A nanobody against the toxin CcdB

The surface this nanobody covers on CcdB, a toxin from Sphingomonadales, is built from strands and the loops between them. Leucine, valine and proline make much of it hydrophobic, glycines leave shallow spots, and polar and charged side chains lie among them.

The target sequence: MARFGVYLLPNGGLVLDCQSDHVDNVGTRLVVPLLPPDDMPAGLPALHPCFDIEGKRLMMATHLAGAVHSRLLKQPVSMLHHHQDRIMRALDILLTGF

The starting nanobody: EVQLVESGGGLVQPGGSLRLSCAASGSIFRISFLAWYRQAPGKGRELVAGITPGGVKVYADSVKGRFTISRDNAKNTLYLQMNSLRPEDTAVYYCAFFLMNFATWEDYDYWGQGTLVTVSS

Predicted structure:
């Protein structure tokens, strides 16, 4: 597992690992679903940024963040560390309103 | 009510091709992770290929470059094109749909009855 990795969960959910690699011994990781953009209303683009993942445009559904067991995050499908500023901006908006 | 019906299995020689189909009933096709699993005799069930609602495809390393997953949303049908088949691909192949509710983090899975693929000379 690695921060900003994109993982397919056993239940088919595609998620982005947003948790620091320095906090890796608590047994869980904070993840955000990556969903088709058509499923979310427009209005706050910085809260719901979109990324290209394996040639598909997917939206970070930041308001649906949740915890999963770390053991479920084995082989990443993709890595989004080059988008860290946009990912962290979305989380800041969710947590602080800015 | 979700029902999944596989077809297209059979006996094929090594190097041959088969196309599996999975016809679905019900309304969850477009919003599910759609997958093919297989189970060889004496082994556990393994993911072969899957396609997310957003269209991201995943493949087991053992089938990359040989198998292609696709879907037809108008017909509610999932496909697996299997090329360059090997004896190791012999298994019962299952269609599976996974529905994840991210608001509650509950999930549901639906499975077909399986279709046998035998690769033998």
């Amino acid at each position: 597992m690695a921060r900003f990795g994109v993982y397919l969960l056993p239940n088919g959910g595609l998620v982005l690992d947003c948790q620091s690699d320095h906090v890796d011994n608590v047994g869980t990781r904070l993840v955000v679903p990556l969903l088709p953009p058509d499923d979310m209303p427009a209005g706050l683009p910085a809260l719901h940024p979109c990324f290209d993942i394996e040639g598909k445009r997917l939206m970070m559904a930041t308001h649906l963040a949740g915890a999963v067991h770390s053991r479920l995050l084995k082989q990443p499908v993709s890595m989004l560390h080059h988008h860290q500023d946009r990912i962290m901006r979305a989380l800041d908006i969710l947590l602080t309103g800015f | 009510e979700v029902q999944l019906v596989e077809s297209g299995g059979g006996l094929v020689q090594p190097g041959g091709s088969l196309r599996l189909s999975c016809a679905a009933s019900g309304s969850i096709f477009r919003i599910s992770f759609l997958a093919w699993y297989r189970q060889a005799p004496g082994k556990g069930r393994e993911l072969v290929a899957g396609i997310t609602p957003g269209g991201v495809k995943v493949y087991a390393d053992s089938v990359k470059g040989r198998f292609t997953i696709s879907r037809d949303n108008a017909k509610n049908t999932l496909y697996l094109q299997m090329n360059s088949l090997r004896p190791e691909d012999t298994a019962v192949y299952y269609c599976a749909f996974f529905l994840m509710n991210f608001a509650t983090w509950e999930d549901y899975d639906y499975w077909g009855q399986g279709t046998l693929v035998t690769v033998s000379s």

Residues are numbered sequentially along each chain, not by an antibody scheme, and all substitutions are in the binder. Every structure and every effect on binding described here comes from computation, not from measurement. Each variant is made from the running best, initially the starting nanobody, and compared with it.

1. What happens when G55W puts a tryptophan into CDR2? The variant is predicted to bind more weakly. The binder's Gly55 only grazes target Lys56, and with tryptophan there is no reliable placement of the nanobody. Glycine allows backbone shapes and close approaches that other residues do not, and either may matter here.

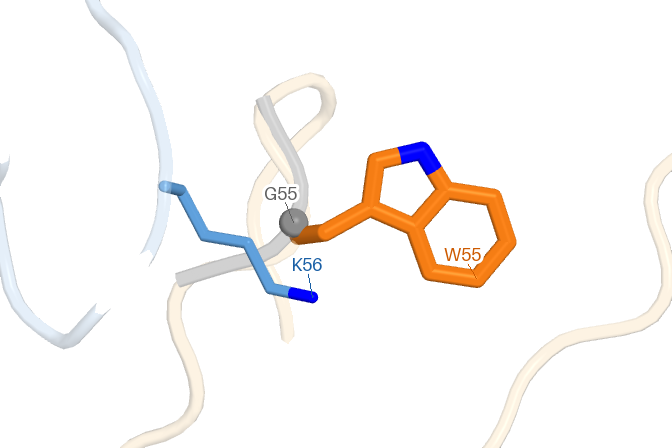
G55W beside target Lys56, with the old side chain in gray, the new one in orange and target residues in blue. Only one of the repeated predictions is pictured each time, with dashes for its possible hydrogen bonds; the description keeps to bonds found in a majority of the models.

2. How about a leucine there, G55L, together with F102N in CDR3? The modelled interface deteriorates sharply, and the binding mode becomes uncertain. The binder's Phe102 lies against target Gly13, Val15, Pro33, Leu35 and Leu64. A small, polar asparagine seems a poor match for that greasy patch, although the lost glycine may share the blame.

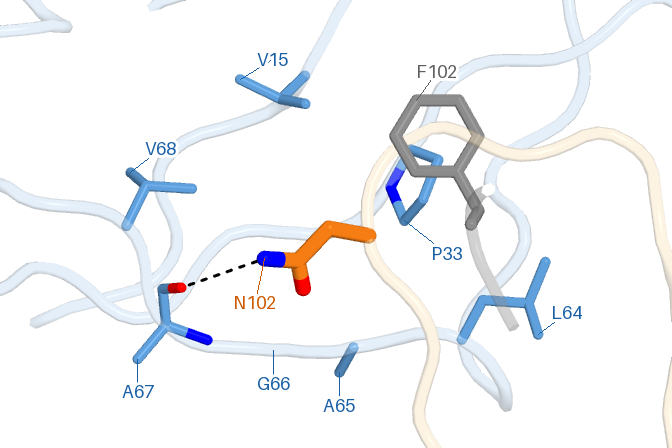
F102N with target Val15, Pro33, Leu64 and Val68 among the residues drawn.

3. What do T52Q in CDR2 and F102P in CDR3 do together? They are predicted to diminish binding greatly. The binder's Thr52 just brushes target Leu8 and Gly12, and no dependable pose shows where glutamine would go. Proline is nonpolar, but it lacks the reach of a phenyl ring and constrains the backbone, which could be the larger problem.

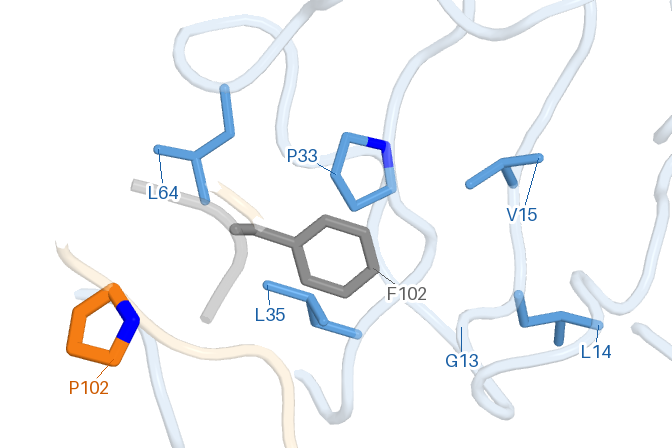
F102P, laid onto the earlier design's pose, near target Val15, Pro33, Leu35 and Leu64.

4. Can the neighbouring glycines of CDR2 take side chains, as in G54Y and G55T? The pair is expected to reduce affinity severely. The binder's Gly54 skims target Pro36, Lys56 and Leu58, while Gly55 skims Lys56. The variant has no well-defined pose, so such light contact need not mean spare room.

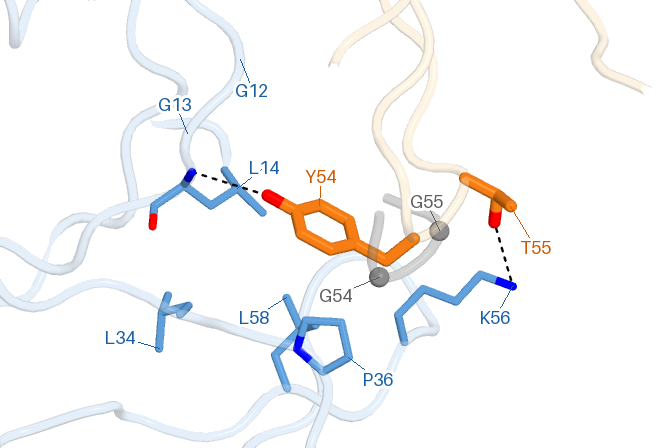
G54Y and G55T with target residues including Pro36, Lys56 and Leu58.

5. What of two small polar residues, from G54D and F102S? This variant is predicted to bind far more weakly. Aspartate might in principle pair with target Lys56, but no trustworthy pose emerges to support that. Serine, meanwhile, can cover little of the hydrophobic patch under the binder's Phe102. Either change could be responsible.

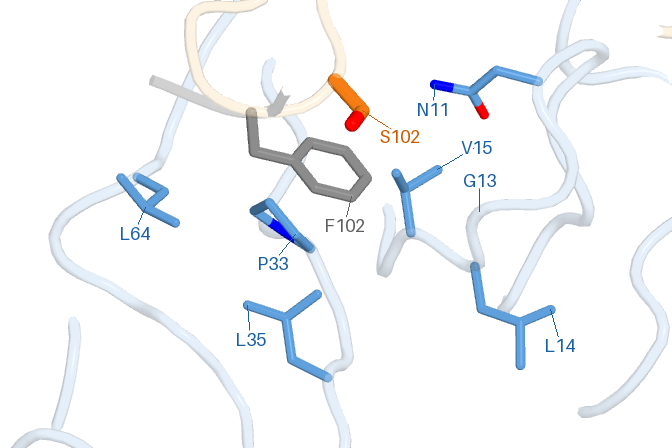
F102S near target Val15, Pro33, Leu35 and Leu64.

6. Does CDR2 accept the modest enlargements G55A and V58L? Together they are predicted to be harmful. The binder's Val58 rests on target Leu8, and leucine keeps that chemistry in a different shape, while alanine adds just a methyl group near target Lys56. The pose is nonetheless uncertain, which fits a need for glycine at 55 without isolating it.

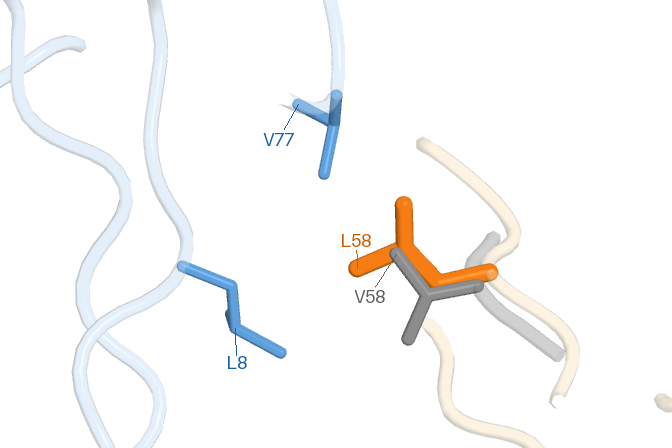
V58L alongside target Leu8 and Val77.

7. What follows when all three CDRs change, through F33N, T52S, G54A and W105Y? The modelled interface deteriorates badly. In the running best, Phe33 covers target Leu8 and Gly12, and Trp105 covers target Gly66 and Val68. Both give way to smaller, more polar residues, plausibly costing buried surface. Without a convincing pose, that cannot be separated from the two CDR2 changes.

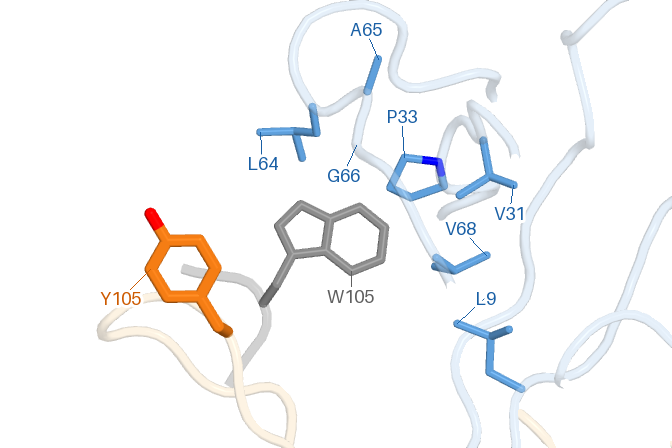
W105Y, laid onto the earlier design's pose, near target Val31, Pro33, Gly66 and Val68.

8. Does a negative charge in CDR3, from A103E, make a difference? It is predicted to be harmless, with binding about the same. The binder's Ala103 has no lasting contact, and glutamate merely grazes target Leu64, so its charge can probably stay in water. The starting design remains the running best.

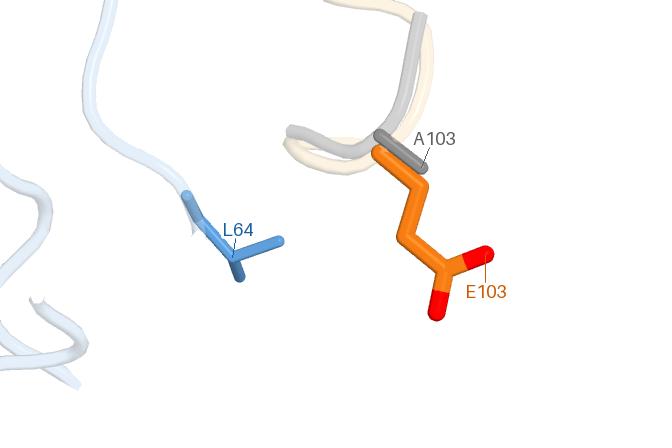
A103E next to target Leu64.

9. And opposite charges in CDR2, from G54R and G55D? These are expected to reduce affinity greatly. Both replace glycines lying close to target Lys56, and the nanobody no longer settles into a clear position. With bulky, small and charged replacements all faring poorly, the likeliest inference is that this turn depends on glycine's compactness or flexibility.

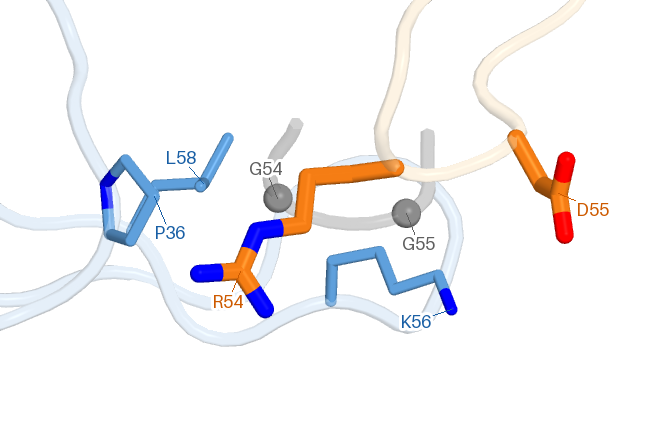
G54R and G55D near target Pro36, Lys56 and Leu58.

10. What comes of I31R in CDR1 with P53Y in CDR2? The pair is predicted to boost binding, and the variant becomes the running best. Where the binder's Pro53 only brushes target Pro36, tyrosine lies against Leu35, Pro36 and Asp39 and hydrogen-bonds to Asp39. A ring with a hydroxyl suits this mixed surface. Neither isoleucine nor arginine at 31 makes a steady contact here, so tyrosine is the more visible explanation, though it is not tested alone.

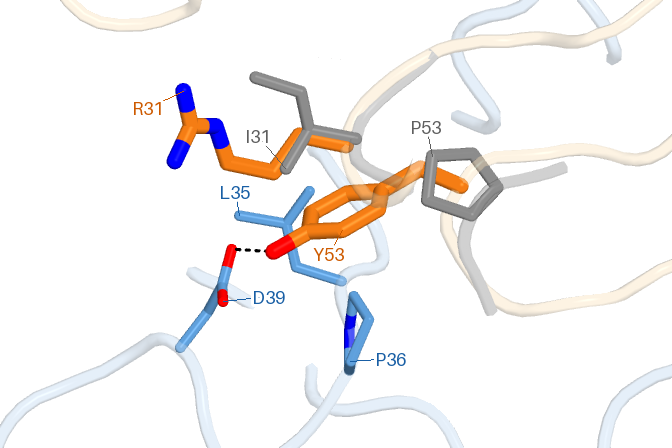
P53Y and I31R with target Leu35, Pro36 and Asp39.

11. How do larger rings fare, with Y53W in CDR2 and F98W in CDR3? The modelled interface deteriorates. The binder's Trp53 still meets target Leu35 and Pro36 but loses Asp39, hydrogen bond included. Trp98 sits against target Asn11 as phenylalanine does, and the binder's Phe33 now reaches Asn11 too. The lost bond, the added bulk at 98, or both may explain the decline.

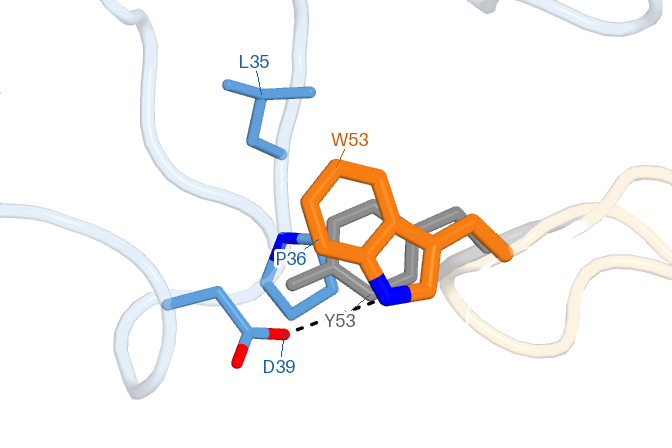
Y53W beside target Leu35, Pro36 and Asp39.

12. What does M100I alone do in CDR3? It is expected to enhance affinity, and it joins Arg31 and Tyr53 in the running best. The binder's Met100 presses on target Asn11, whereas isoleucine only lightly touches Asn11 and Gly13. These contacts do not explain the gain; perhaps the stiffer, branched side chain steadies the loop.

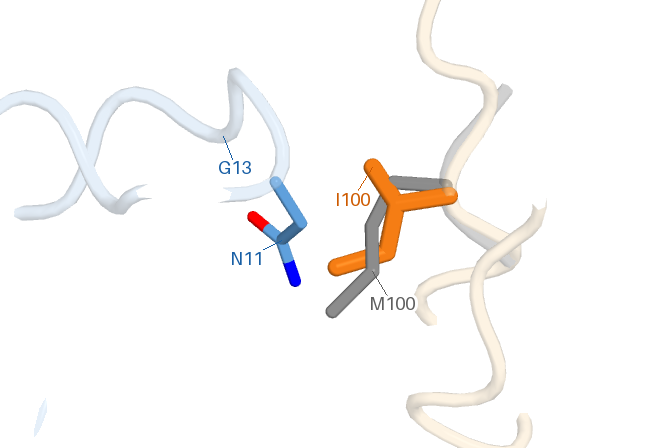
M100I near target Asn11 and Gly13.

13. What is the effect of one added hydroxyl, F98Y? The variant is predicted to bind more weakly. Either ring lies against target Asn11, and the binder even gains packing, from Thr52 onto target Leu14 and from Ile100 onto Asn11. More contact is therefore no guarantee of a better prediction. Position 98 may dislike extra size or polarity, though the contacts do not show why.

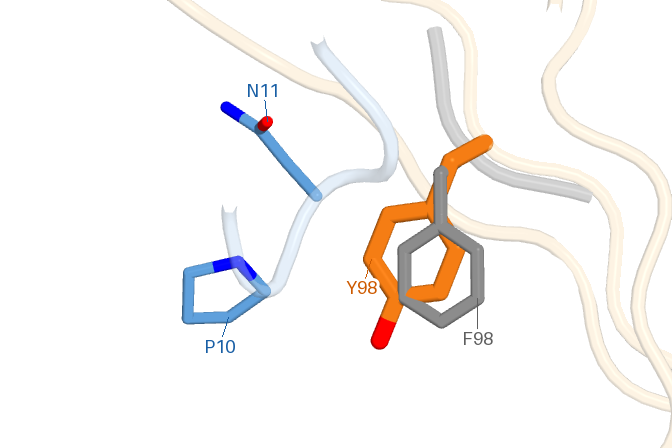
F98Y beside target Pro10 and Asn11.

14. Can lysine stand in for phenylalanine, as in F102K? This substitution is predicted to be very harmful. The binder's Phe102 nestles against target Pro33, Leu35 and Leu64, and with lysine no credible pose remains. Here the change is isolated, so the loss belongs to position 102. Presumably a flexible, charged chain cannot replace a flat ring on a hydrophobic surface.

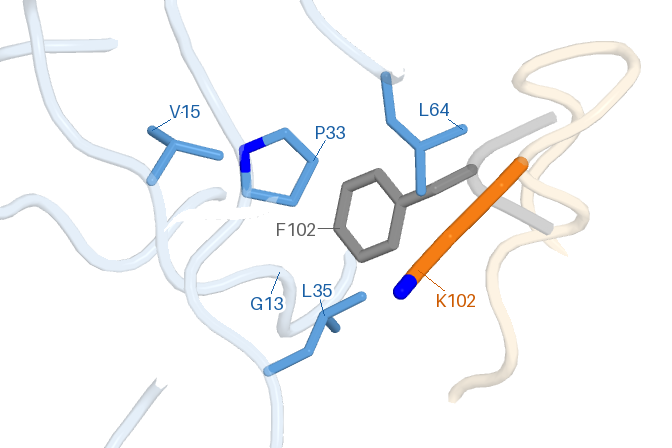
F102K, laid onto the earlier design's pose, near target Val15, Pro33, Leu35 and Leu64.

15. What if an aspartate moves along CDR3, through A103D and D107G? The exchange is predicted to diminish binding. Position 103 grazes target Leu64 before and after. The binder's Asp107, however, packs against and hydrogen-bonds to target Asn11, and glycine does neither, although Ile100 moves closer to Asn11. Since glutamate at 103 is tolerated, the missing hydrogen bond is the likelier cause.

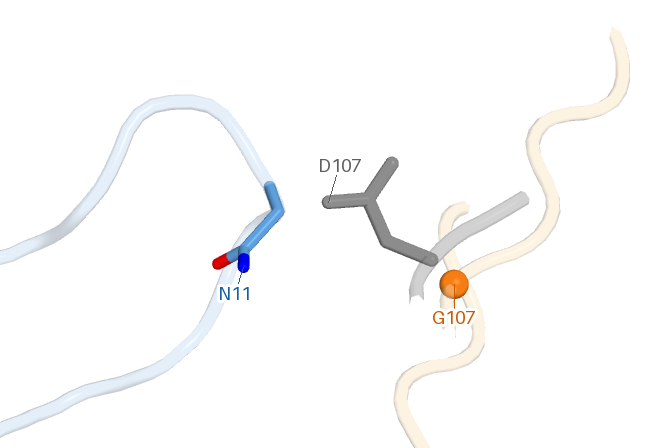
D107G next to target Asn11.

16. How does the nanobody respond to Y53H, G54L, G55D and D107E at once? It is predicted to bind much more weakly, with no settled pose. The substitutions replace the binder's tyrosine on target Asp39, both glycines near target Lys56, and the aspartate on target Asn11. Earlier variants make the glycines the main suspects, and little can be learned about histidine or glutamate.

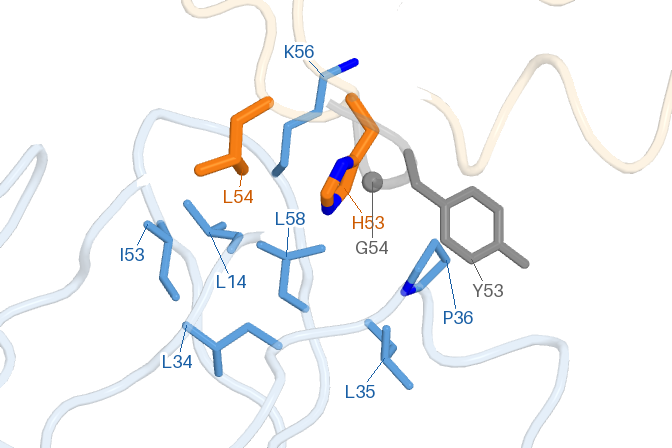
Y53H and G54L with target residues including Leu35, Pro36, Lys56 and Leu58.

17. What about two hydrophobic replacements, R31W and F102L? The modelled interface deteriorates steeply, and the pose is unreliable. In the current running best, Arg31 forms a salt bridge with target Asp39, which tryptophan cannot make. Leucine keeps position 102 greasy but may fill the space by target Pro33, Leu35 and Leu64 less well than a ring. The two costs cannot be told apart.

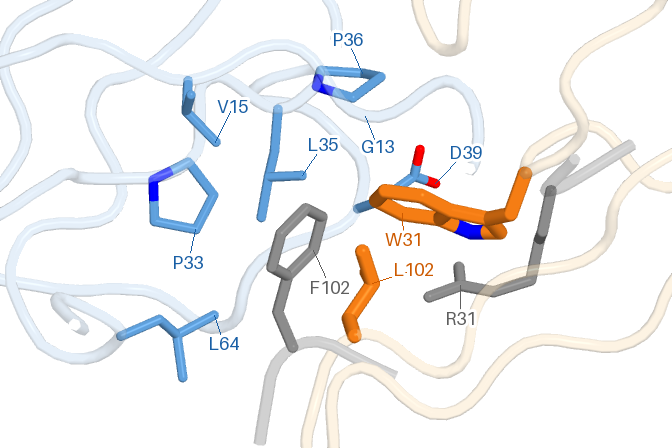
F102L and R31W with target Pro33, Leu35, Asp39 and Leu64 among the residues drawn.

18. Where does the combination Y53F, V56M, F98S and A103F lead? It is expected to reduce affinity markedly. On the binder, position 53 loses the hydroxyl suited to target Asp39, position 56 lengthens against target Glu54 and Lys56, position 98 shrinks beside target Asn11, and position 103 gains a ring near target Leu64. No clear binding mode survives to single out a cause.

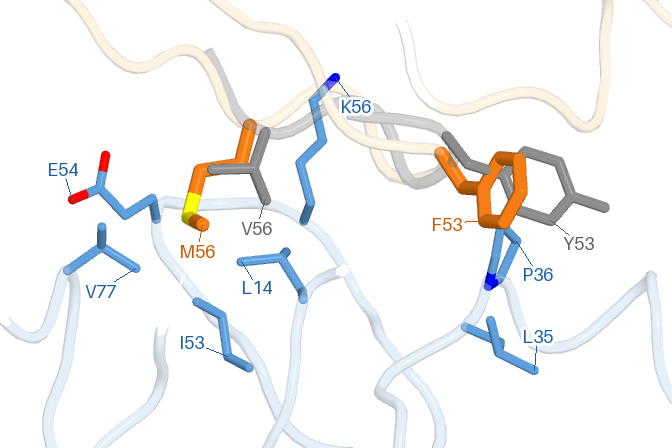
V56M and Y53F near target Leu35, Pro36, Glu54 and Lys56.

19. And Y53T with F98L, L99I and D107E? This set is predicted to be helpful and becomes the running best. The binder's Thr53 only brushes target Pro36, giving up tyrosine's packing and hydrogen bond. Arg31 also loses its salt bridge to target Asp39, and Trp105 leaves target Val31 and Pro33. In exchange, CDR3 gathers around target Asn11: Leu98 keeps the packing, Glu107 keeps the packing and hydrogen bond, Ile99 gains a light touch, and Ile100 packs there too. Phe102 extends onto target Gly13 and Val15. A better-seated CDR3 may outweigh the losses, but no single substitution can be credited.

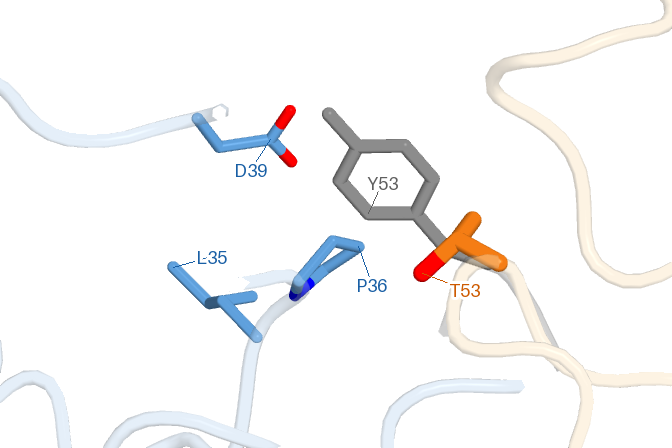
Y53T beside target Leu35, Pro36 and Asp39.

That variant is the best overall. It differs from the start by I31R, P53T, F98L, L99I, M100I and D107E, and is predicted to bind far more tightly, with a confidently modelled interface.

Its sequence: EVQLVESGGGLVQPGGSLRLSCAASGSIFRRSFLAWYRQAPGKGRELVAGITTGGVKVYADSVKGRFTISRDNAKNTLYLQMNSLRPEDTAVYYCAFLIINFATWEEYDYWGQGTLVTVSS

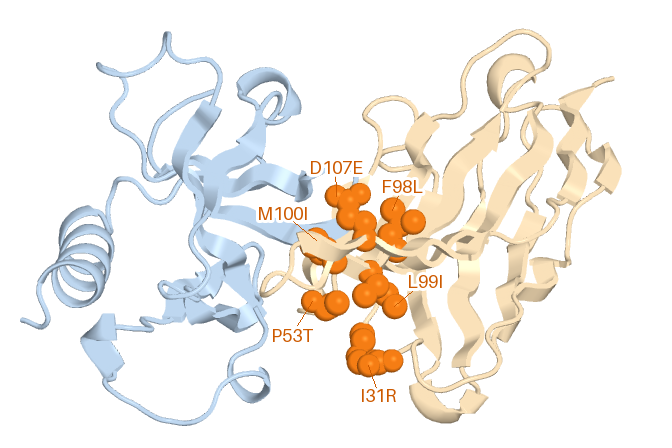
The final complex, with the target in pale blue, the binder in pale orange and side chains that differ from the start as orange spheres.

What, then, does this target want from a binder? The predictions favor phenylalanine at binder position 102, on the patch formed by target Gly13, Val15, Pro33, Leu35 and Leu64. Around target Asn11 they favor aliphatic side chains, isoleucine at 100 and, with less direct support, leucine at 98, plus an aspartate or glutamate at 107 to make the hydrogen bond.

The rest of the modelled interface comes from the binder's Phe33 on target Leu8 and Gly12, Thr52 on Leu14, Val56 on Leu14, Ile53, Glu54 and Lys56, and Trp105 on Val68. These are sensible to keep, though none is varied alone. Position 103 tolerates glutamate, and bonds to target Asp39 appear optional, since the best design does without them.

The predictions weigh against replacing the binder's glycines at 54 and 55, placing tyrosine or tryptophan at 98, or removing the acidic side chain at 107. Above all, they disfavor giving up the ring at 102.